Engineering a nanobody against flagellar assembly protein H

The target was flagellar assembly protein H from Microseira wollei, in a sequence that may represent a single domain. The site was a mostly helical surface, with a hydrophobic patch bordered by polar and charged residues.

Target sequence: MLGLSELRQTRVFQEALEEGRQEGRQQGRQEGRQEGRQEGRQEGRQEGKLQSIPRISEFGLSQDAIGQILDLPPELVQQAATSFHQQNLAAFIQVVHRERTLFSPQDFVDLEQLIEVLPDNLEELSIAIINWYKQPEKSQILARLVQVRETLKNNTSESGYQTETSTVETPENQLYKQTLINQIAK

Starting nanobody (VHH, 123 residues): QVQLVESGGGLAKPGGSLRLSCVATGTIFRIVAMGWYRQAPGKDRELVAEIISRGIINYADSVKGRFTISRDDAKNAVYLQMSDLKSEDTAVYYCNILAFDRDSYGSDPYEYWGQGTRVTVSS

The predicted pose of the binder on its target:
Amino acid sequence: MLGLSELRQTRVFQEALEEGRQEGRQQGRQEGRQEGRQEGRQEGRQEGKLQSIPRISEFGLSQDAIGQILDLPPELVQQAATSFHQQNLAAFIQVVHRERTLFSPQDFVDLEQLIEVLPDNLEELSIAIINWYKQPEKSQILARLVQVRETLKNNTSESGYQTETSTVETPENQLYKQTLINQIAK
Amino acid sequence: QVQLVESGGGLAKPGGSLRLSCVATGTIFRIVAMGWYRQAPGKDRELVAEIISRGIINYADSVKGRFTISRDDAKNAVYLQMSDLKSEDTAVYYCNILAFDRDSYGSDPYEYWGQGTRVTVSS
Repeated sequence: MLGLSELRQTRVFQEALEEGRQEGRQQGRQEGRQEGRQEGRQEGRQEGKLQSIPRISEFGLSQDAIGQILDLPPELVQQAATSFHQQNLAAFIQVVHRERTLFSPQDFVDLEQLIEVLPDNLEELSIAIINWYKQPEKSQILARLVQVRETLKNNTSESGYQTETSTVETPENQLYKQTLINQIAK
Repeated sequence: QVQLVESGGGLAKPGGSLRLSCVATGTIFRIVAMGWYRQAPGKDRELVAEIISRGIINYADSVKGRFTISRDDAKNAVYLQMSDLKSEDTAVYYCNILAFDRDSYGSDPYEYWGQGTRVTVSS
């Protein structure tokens, strides 16, 4: 038999259950949105860090420096920095080959001397060339290199199969140094 | 706007010492790297020394053991202690700073240069 206390409990209980269900649904939706926004911000921050690697590499900083600046694992930095330096050397070789008139004869003497003392190492060769062409006097060369790098990057991105199944060799013991010297000496 | 103010250049004798200073003024959000470059007459500008915010220090081979770079983060300053100076150290020395303009990765960093301070080493 329901007394007045039990009847009030029944109505209050149903109102509390309904209020609790509404709050639970709101909290679940808010918590889900907050978690999604936090994950998106973390992914956006990591993606922003990864996008910064080529931009910082353009200033001639080493992989180790970039990793410390961005607080990123070495393998993430190495992959993006290596890709940038490969594109940079390819672009530089293309500009030297196709647009030699941008360079003075003294430029080629200086470049040959710069490269000959370096080991056949992709990053060291690329950074040395970056430091050479970022001088104010080389601004036309820099501007052209940036354009060519963007063209090479876009072609690779548009052809995902070529990137994933690339037939272009990227040998571990790449003869980057000899290729550079051969183009410069022409 | 950001300005780099260099000081400490001048005339020195071989074997002597100089201390270069560079102080960044203006609004800089985050300094990534600070360093010194030099340009001798008729030559290209070359890196002398750089220090990156977490203490990575690089020197040109020609100055290793003779020059010491340091920074003061509170002052946004970078210093070059030059010892055992040689005639081949004669050049205009430029302060260089690489910095982000905001608290956001994915933006471009900016490179700032000083006007240069002359160092002359002669007998």

Target residues I56, F59, L61, A65, I69 and L70 formed the patch, and its border included R45, K49, S52, R55, Q68 and D71. Numbering runs sequentially along each chain and follows no antibody scheme. All complexes were modeled, and the binding outcomes drawn from them are predictions, not measurements. Each mutant of the nanobody was compared with its parent, the best design up to that point.

1. The mutation L98->F exchanged a branched side chain in CDR3 for an aromatic ring. The contacts of L98 were unknown, because the starting nanobody could not be placed reliably on the target. The mutant underperformed in silico and was discarded. Its placement was also uncertain, so no contact explained the result.

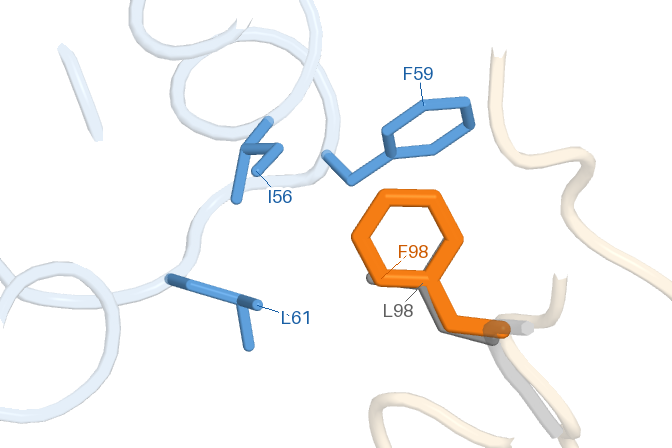
L98->F is shown with target I56, F59 and L61, with the old side chain in gray, the new one in orange and target residues in blue. Throughout, dashed lines are the polar contacts of just the one model drawn; the text counts only contacts that most of the models share.

2. V32->F + I56->V + G106->R + E111->D enlarged a CDR1 residue, trimmed one in CDR2, and gave CDR3 an added positive charge and a shorter acid. None of the old residues had known partners. This mutant was expected to be a weaker binder, and the parent was retained. With no dependable complex, the loss could not be traced to any one mutation.

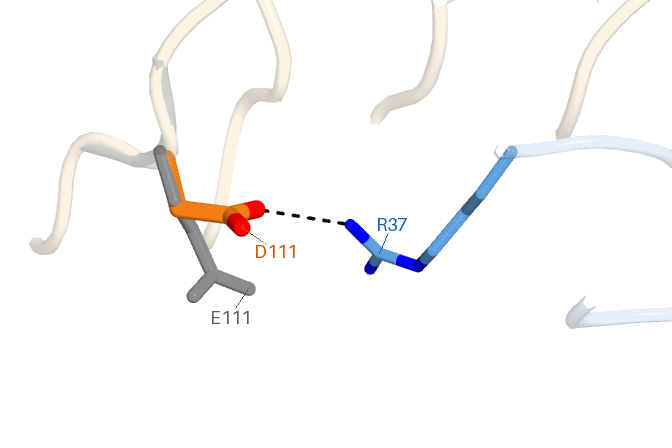
E111->D is shown with target R37, with the parent superimposed on the mutant's pose.

3. R54->Y + Y105->F + G106->N + D108->S removed a positive charge from CDR2, and a hydroxyl, a flexible glycine and a negative charge from CDR3. The original contacts were again unknown. The combination underperformed in silico and was dropped. Its binding mode remained unresolved, leaving the cause open.

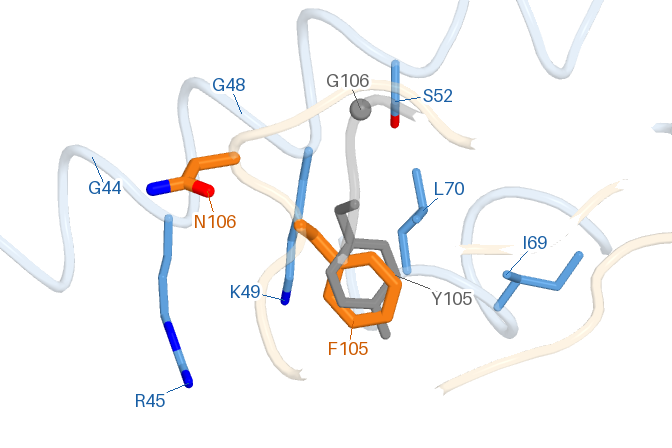
Y105->F + G106->N is shown with target G44, R45, G48, K49, S52, I69 and L70.

4. S107->Y replaced a small polar CDR3 residue, which had no assigned contacts, with a large aromatic one. The mutant outperformed the starting design in silico by a wide margin and became the parent. The nanobody now adopted a well-defined position, with Y107 lying against target G48, K49, S52 and L70. Glycine and serine leave room on a helix surface, while leucine and the stem of lysine offer nonpolar contact. The ring probably filled this space and anchored the loop.

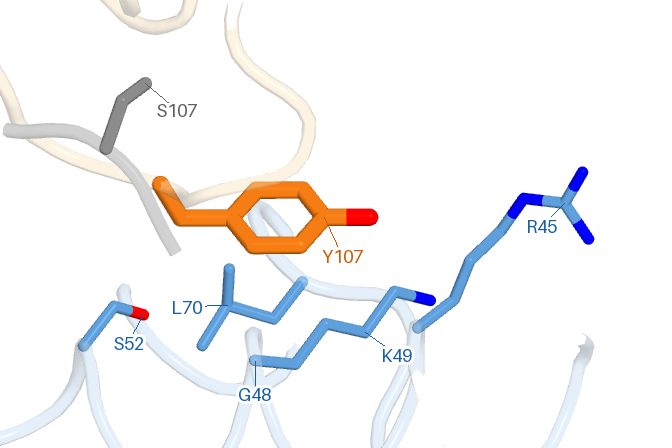
S107->Y is shown with target R45, G48, K49, S52 and L70, with the parent superimposed on the mutant's pose.

5. I56->Y altered a residue in the binder's CDR2 that rested against target Q68. The mutant was expected to be a stronger binder and was carried forward. In its model, Y56 kept the Q68 contact and also reached target D64 and A65. The longer side chain apparently covered more of the edge of the patch, where a ring with a polar tip suits the mixed surface.

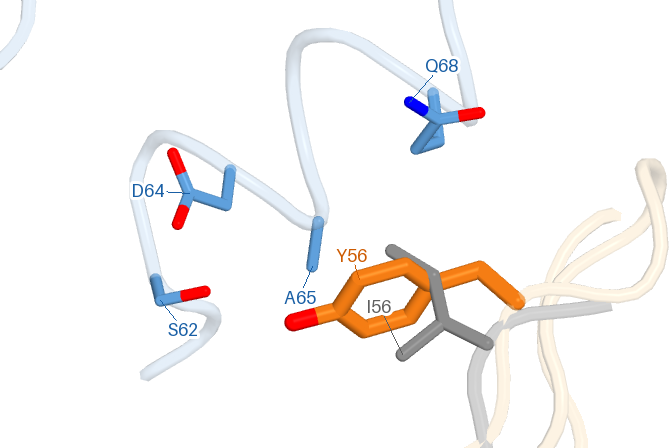
I56->Y is shown with target S62, D64, A65 and Q68.

6. V32->A + L98->F + D103->G + G106->D changed CDR1 and CDR3 together. In the parent, V32 touched target I69 and L98 touched target F59, while D103 and G106 had no consistent partners. The mutant outperformed the parent in silico, and all four mutations were kept. A32 still met I69, F98 spread across target I56, F59, L61 and I69, and positions 103 and 106 remained without steady contacts. Broader hydrophobic packing was a plausible cause, although no mutation was isolated. L98->F alone had underperformed in mutant 1, so any benefit from it may have required an anchored loop or a smaller residue at position 32.

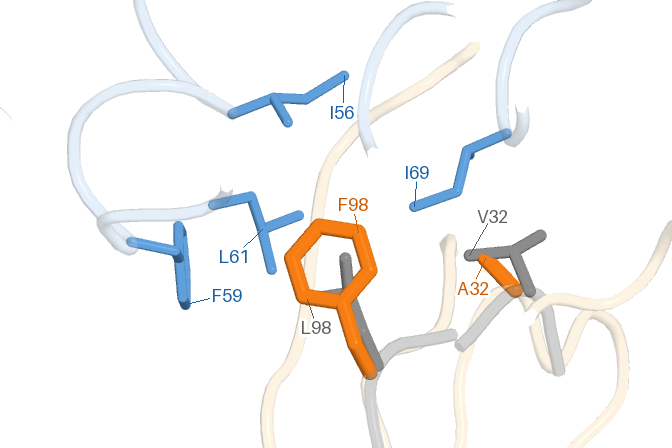
L98->F + V32->A is shown with target I56, F59, L61 and I69.

7. I52->N put a polar amide in CDR2, where isoleucine had nestled against target A65, Q68 and I69. A much weaker binder was expected, and the parent stayed. The mutant could no longer be positioned with confidence. Asparagine is costly to bury without hydrogen-bond partners, and it probably could not replace the nonpolar packing of isoleucine.

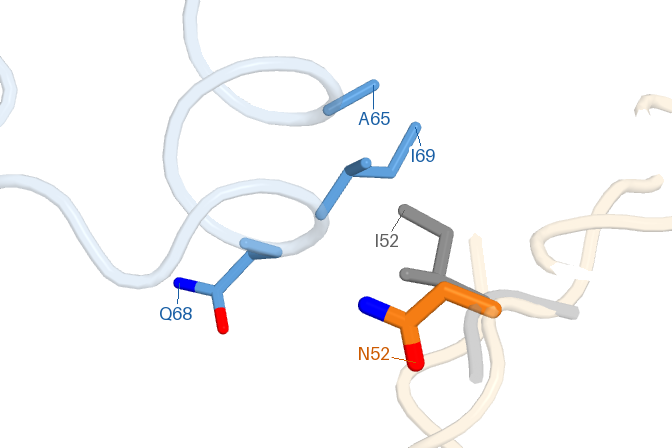
I52->N is shown with target A65, Q68 and I69, with the mutant superimposed on the parent's pose.

8. Y56->K + F100->Y + Y105->F + Y107->P changed four aromatic residues of the binder. Y56 had touched target Q68, F100 had covered target I56, I69 and L70, and Y105 had leaned on target R45. Y107 had contacted target K49, S52 and L70, with a backbone hydrogen bond to S52. The mutant underperformed severely in silico and was set aside. No reliable complex emerged. Losing the Y107 ring or burying a hydroxyl at position 100 could have contributed, but the effects could not be separated.

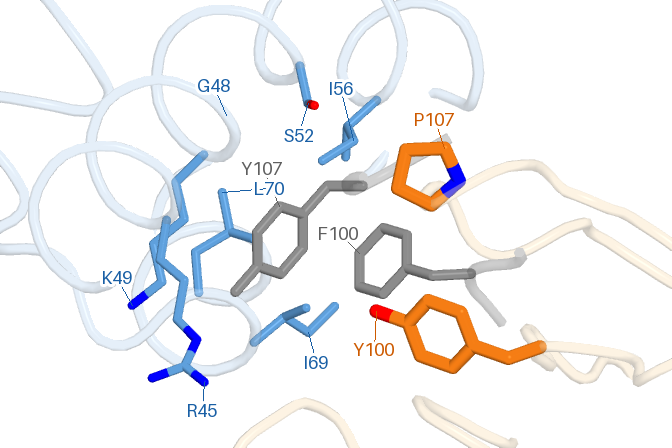
Y107->P + F100->Y is shown with target R45, G48, K49, S52, I56, I69 and L70, with the mutant superimposed on the parent's pose.

9. A32->P introduced proline at the CDR1 position that touched target I69. In silico, the mutant greatly underperformed the parent and was not kept. P32 still reached I69, but binder I52 lost its packing against target Q68, as did binder Y107 against target S52. Proline restricts the backbone and lacks an amide hydrogen, so it may have disturbed the neighboring loops.

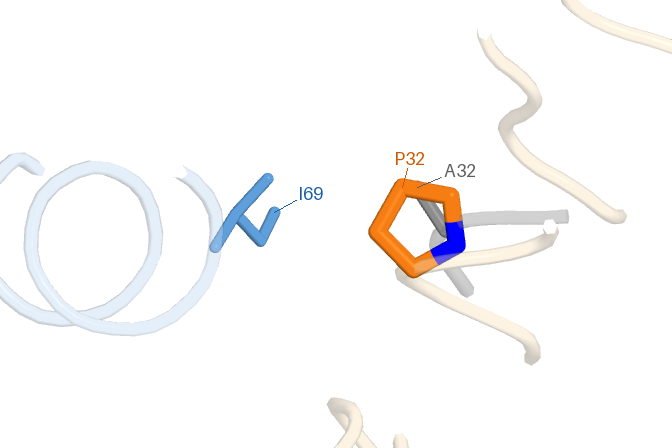
A32->P is shown with target I69.

10. A32->F placed a bulky ring at the same contact with target I69. This mutant was expected to be a far weaker binder, so alanine remained. F32 touched I69, but the nanobody shifted and F98 lost target I56 and I69. The packing of the binder's framework R45 also moved from target Q135 to P136. The ring was probably too large for the space and displaced F98 from part of the patch.

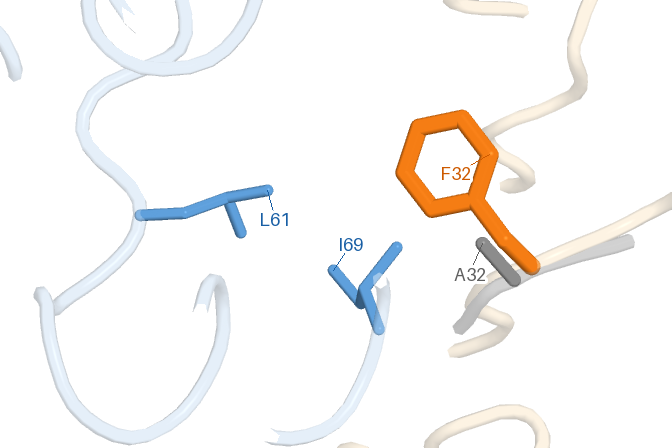
A32->F is shown with target L61 and I69.

11. Y107->D substituted a short acid for the tyrosine that lay against target K49, S52 and L70. The mutant underperformed in silico and was rejected. D107 made a backbone hydrogen bond to target R55, but the earlier packing and the backbone bond to S52 were gone. Despite the basic target residues nearby, aromatic surface seemed more useful here than negative charge.

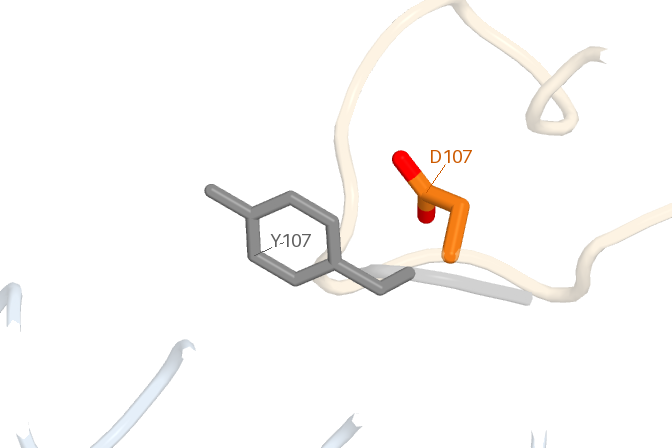
Y107->D is shown with the parent superimposed on the mutant's pose and no target residue near enough to draw.

12. S104->L added a hydrophobic side chain at a CDR3 position with no consistent target contact. The mutant performed about as well as the parent in silico, and serine was retained. Leucine found no steady partner either, which probably explained why the extra nonpolar surface made little difference.

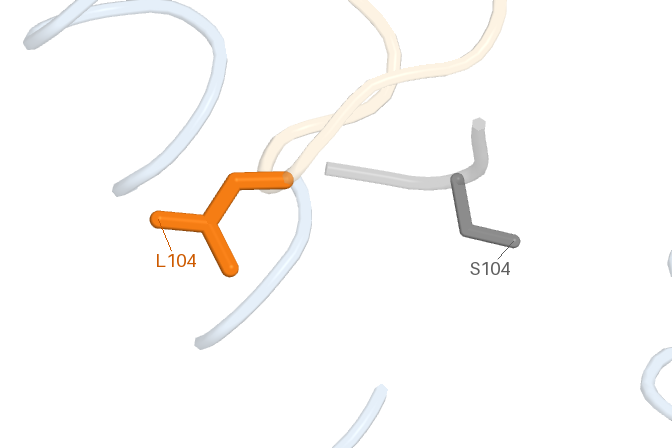
S104->L is shown with the parent superimposed on the mutant's pose and no target residue within drawing range.

13. A32->V + Y56->K + F98->I + Y107->A enlarged one residue and removed three rings. On the target, A32 had touched I69, Y56 had met Q68, F98 had spanned I56, F59, L61 and I69, and Y107 had engaged K49, S52 and L70. The mutant was expected to be a much weaker binder and was discarded. V32 and K56 kept their positions' partners, but I98 reached only F59 and L61, and A107 made no lasting contact. The nanobody shifted, with Y105 settling against target K49 and L70 and F100 losing target I69. Reduced aromatic packing was a likely cause, though no single mutation could be blamed.

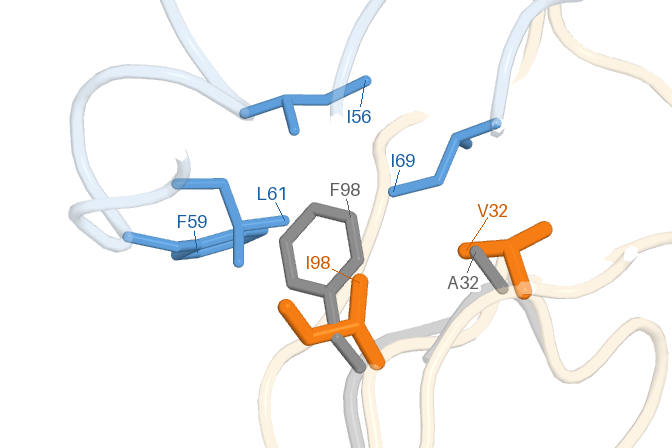
F98->I + A32->V is shown with target I56, F59, L61 and I69.

14. Y105->P replaced the CDR3 tyrosine that leaned on target R45. The parent outperformed this mutant in silico and was kept. P105 only grazed target G48. The loss may have reflected the missing contact between ring and arginine, a more constrained loop, or both.

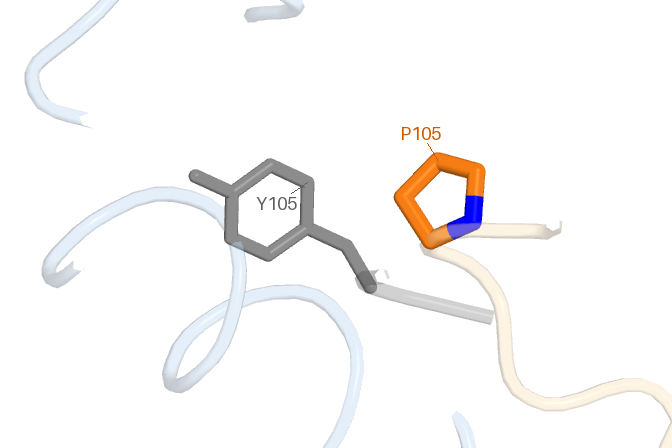
Y105->P is shown with the parent superimposed on the mutant's pose and no target residue close enough to appear.

15. I52->W enlarged the CDR2 residue seated against target A65, Q68 and I69. The mutant underperformed markedly in silico and was not adopted. W52 contacted target D64, A65 and Q68 but missed I69, and binder R45 lost its packing against target Q135. Together with I52->N, this suggested that the position needed a side chain both nonpolar and compact enough to fit against I69.

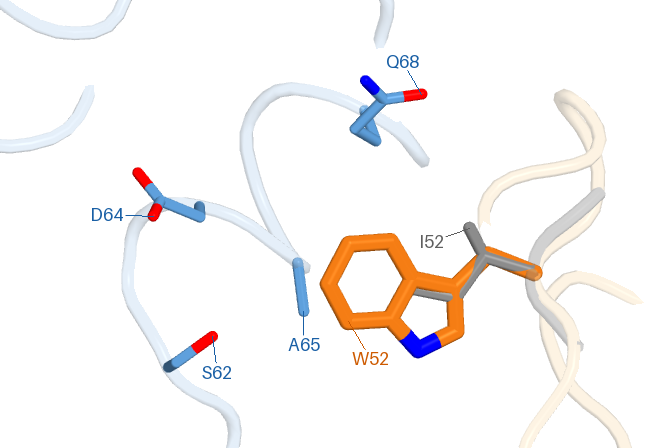
I52->W is shown with target S62, D64, A65 and Q68, with the parent superimposed on the mutant's pose.

The best design was mutant 6, which carried V32->A + I56->Y + L98->F + D103->G + G106->D + S107->Y relative to the start. It had a confidently modeled interface and was expected to be a far stronger binder than the starting nanobody.

Final sequence: QVQLVESGGGLAKPGGSLRLSCVATGTIFRIAAMGWYRQAPGKDRELVAEIISRGYINYADSVKGRFTISRDDAKNAVYLQMSDLKSEDTAVYYCNIFAFDRGSYDYDPYEYWGQGTRVTVSS

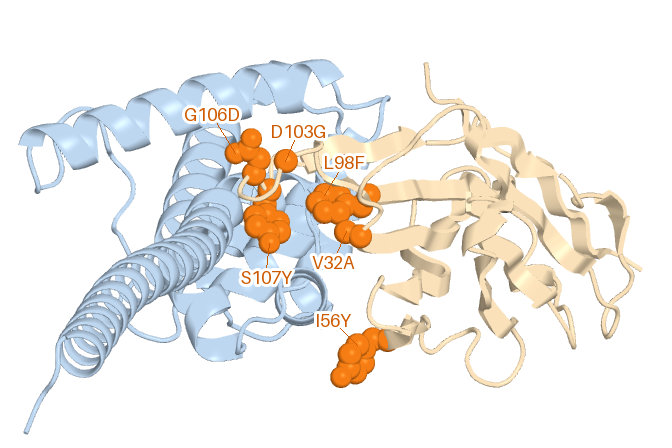
The final complex is shown with the target in pale blue, the binder in pale orange and the side chains that differ from the start as orange spheres.

Overall, the predictions favored a binder that covered the target's hydrophobic patch with aromatic CDR3 residues. Binder F98 and F100 shared target I56 and I69, P109 lay against target R55, I56 and F59, and Y107, the only single mutation to bring a large predicted gain, sat against target K49, S52 and L70. At the margins, tyrosines at binder positions 56 and 105 met target Q68 and R45. Close to target I69, the models preferred compact nonpolar residues, with alanine at binder position 32 and isoleucine at 52.

Modeled salt bridges surrounded this core, joining binder R54, D108, E111 and framework D44 to target D71, R55, K134 and K138, respectively, although none was tested alone. Binder D44 also hydrogen-bonded to target W132 and Q135, while lying near the like charge of target D110. The predictions disfavored proline or a bulky ring at binder position 32, a polar or oversized residue at 52, proline at 105 and loss of the ring at 107. They offered no reward for added hydrophobicity at 104, where the side chain had no steady contact with the target.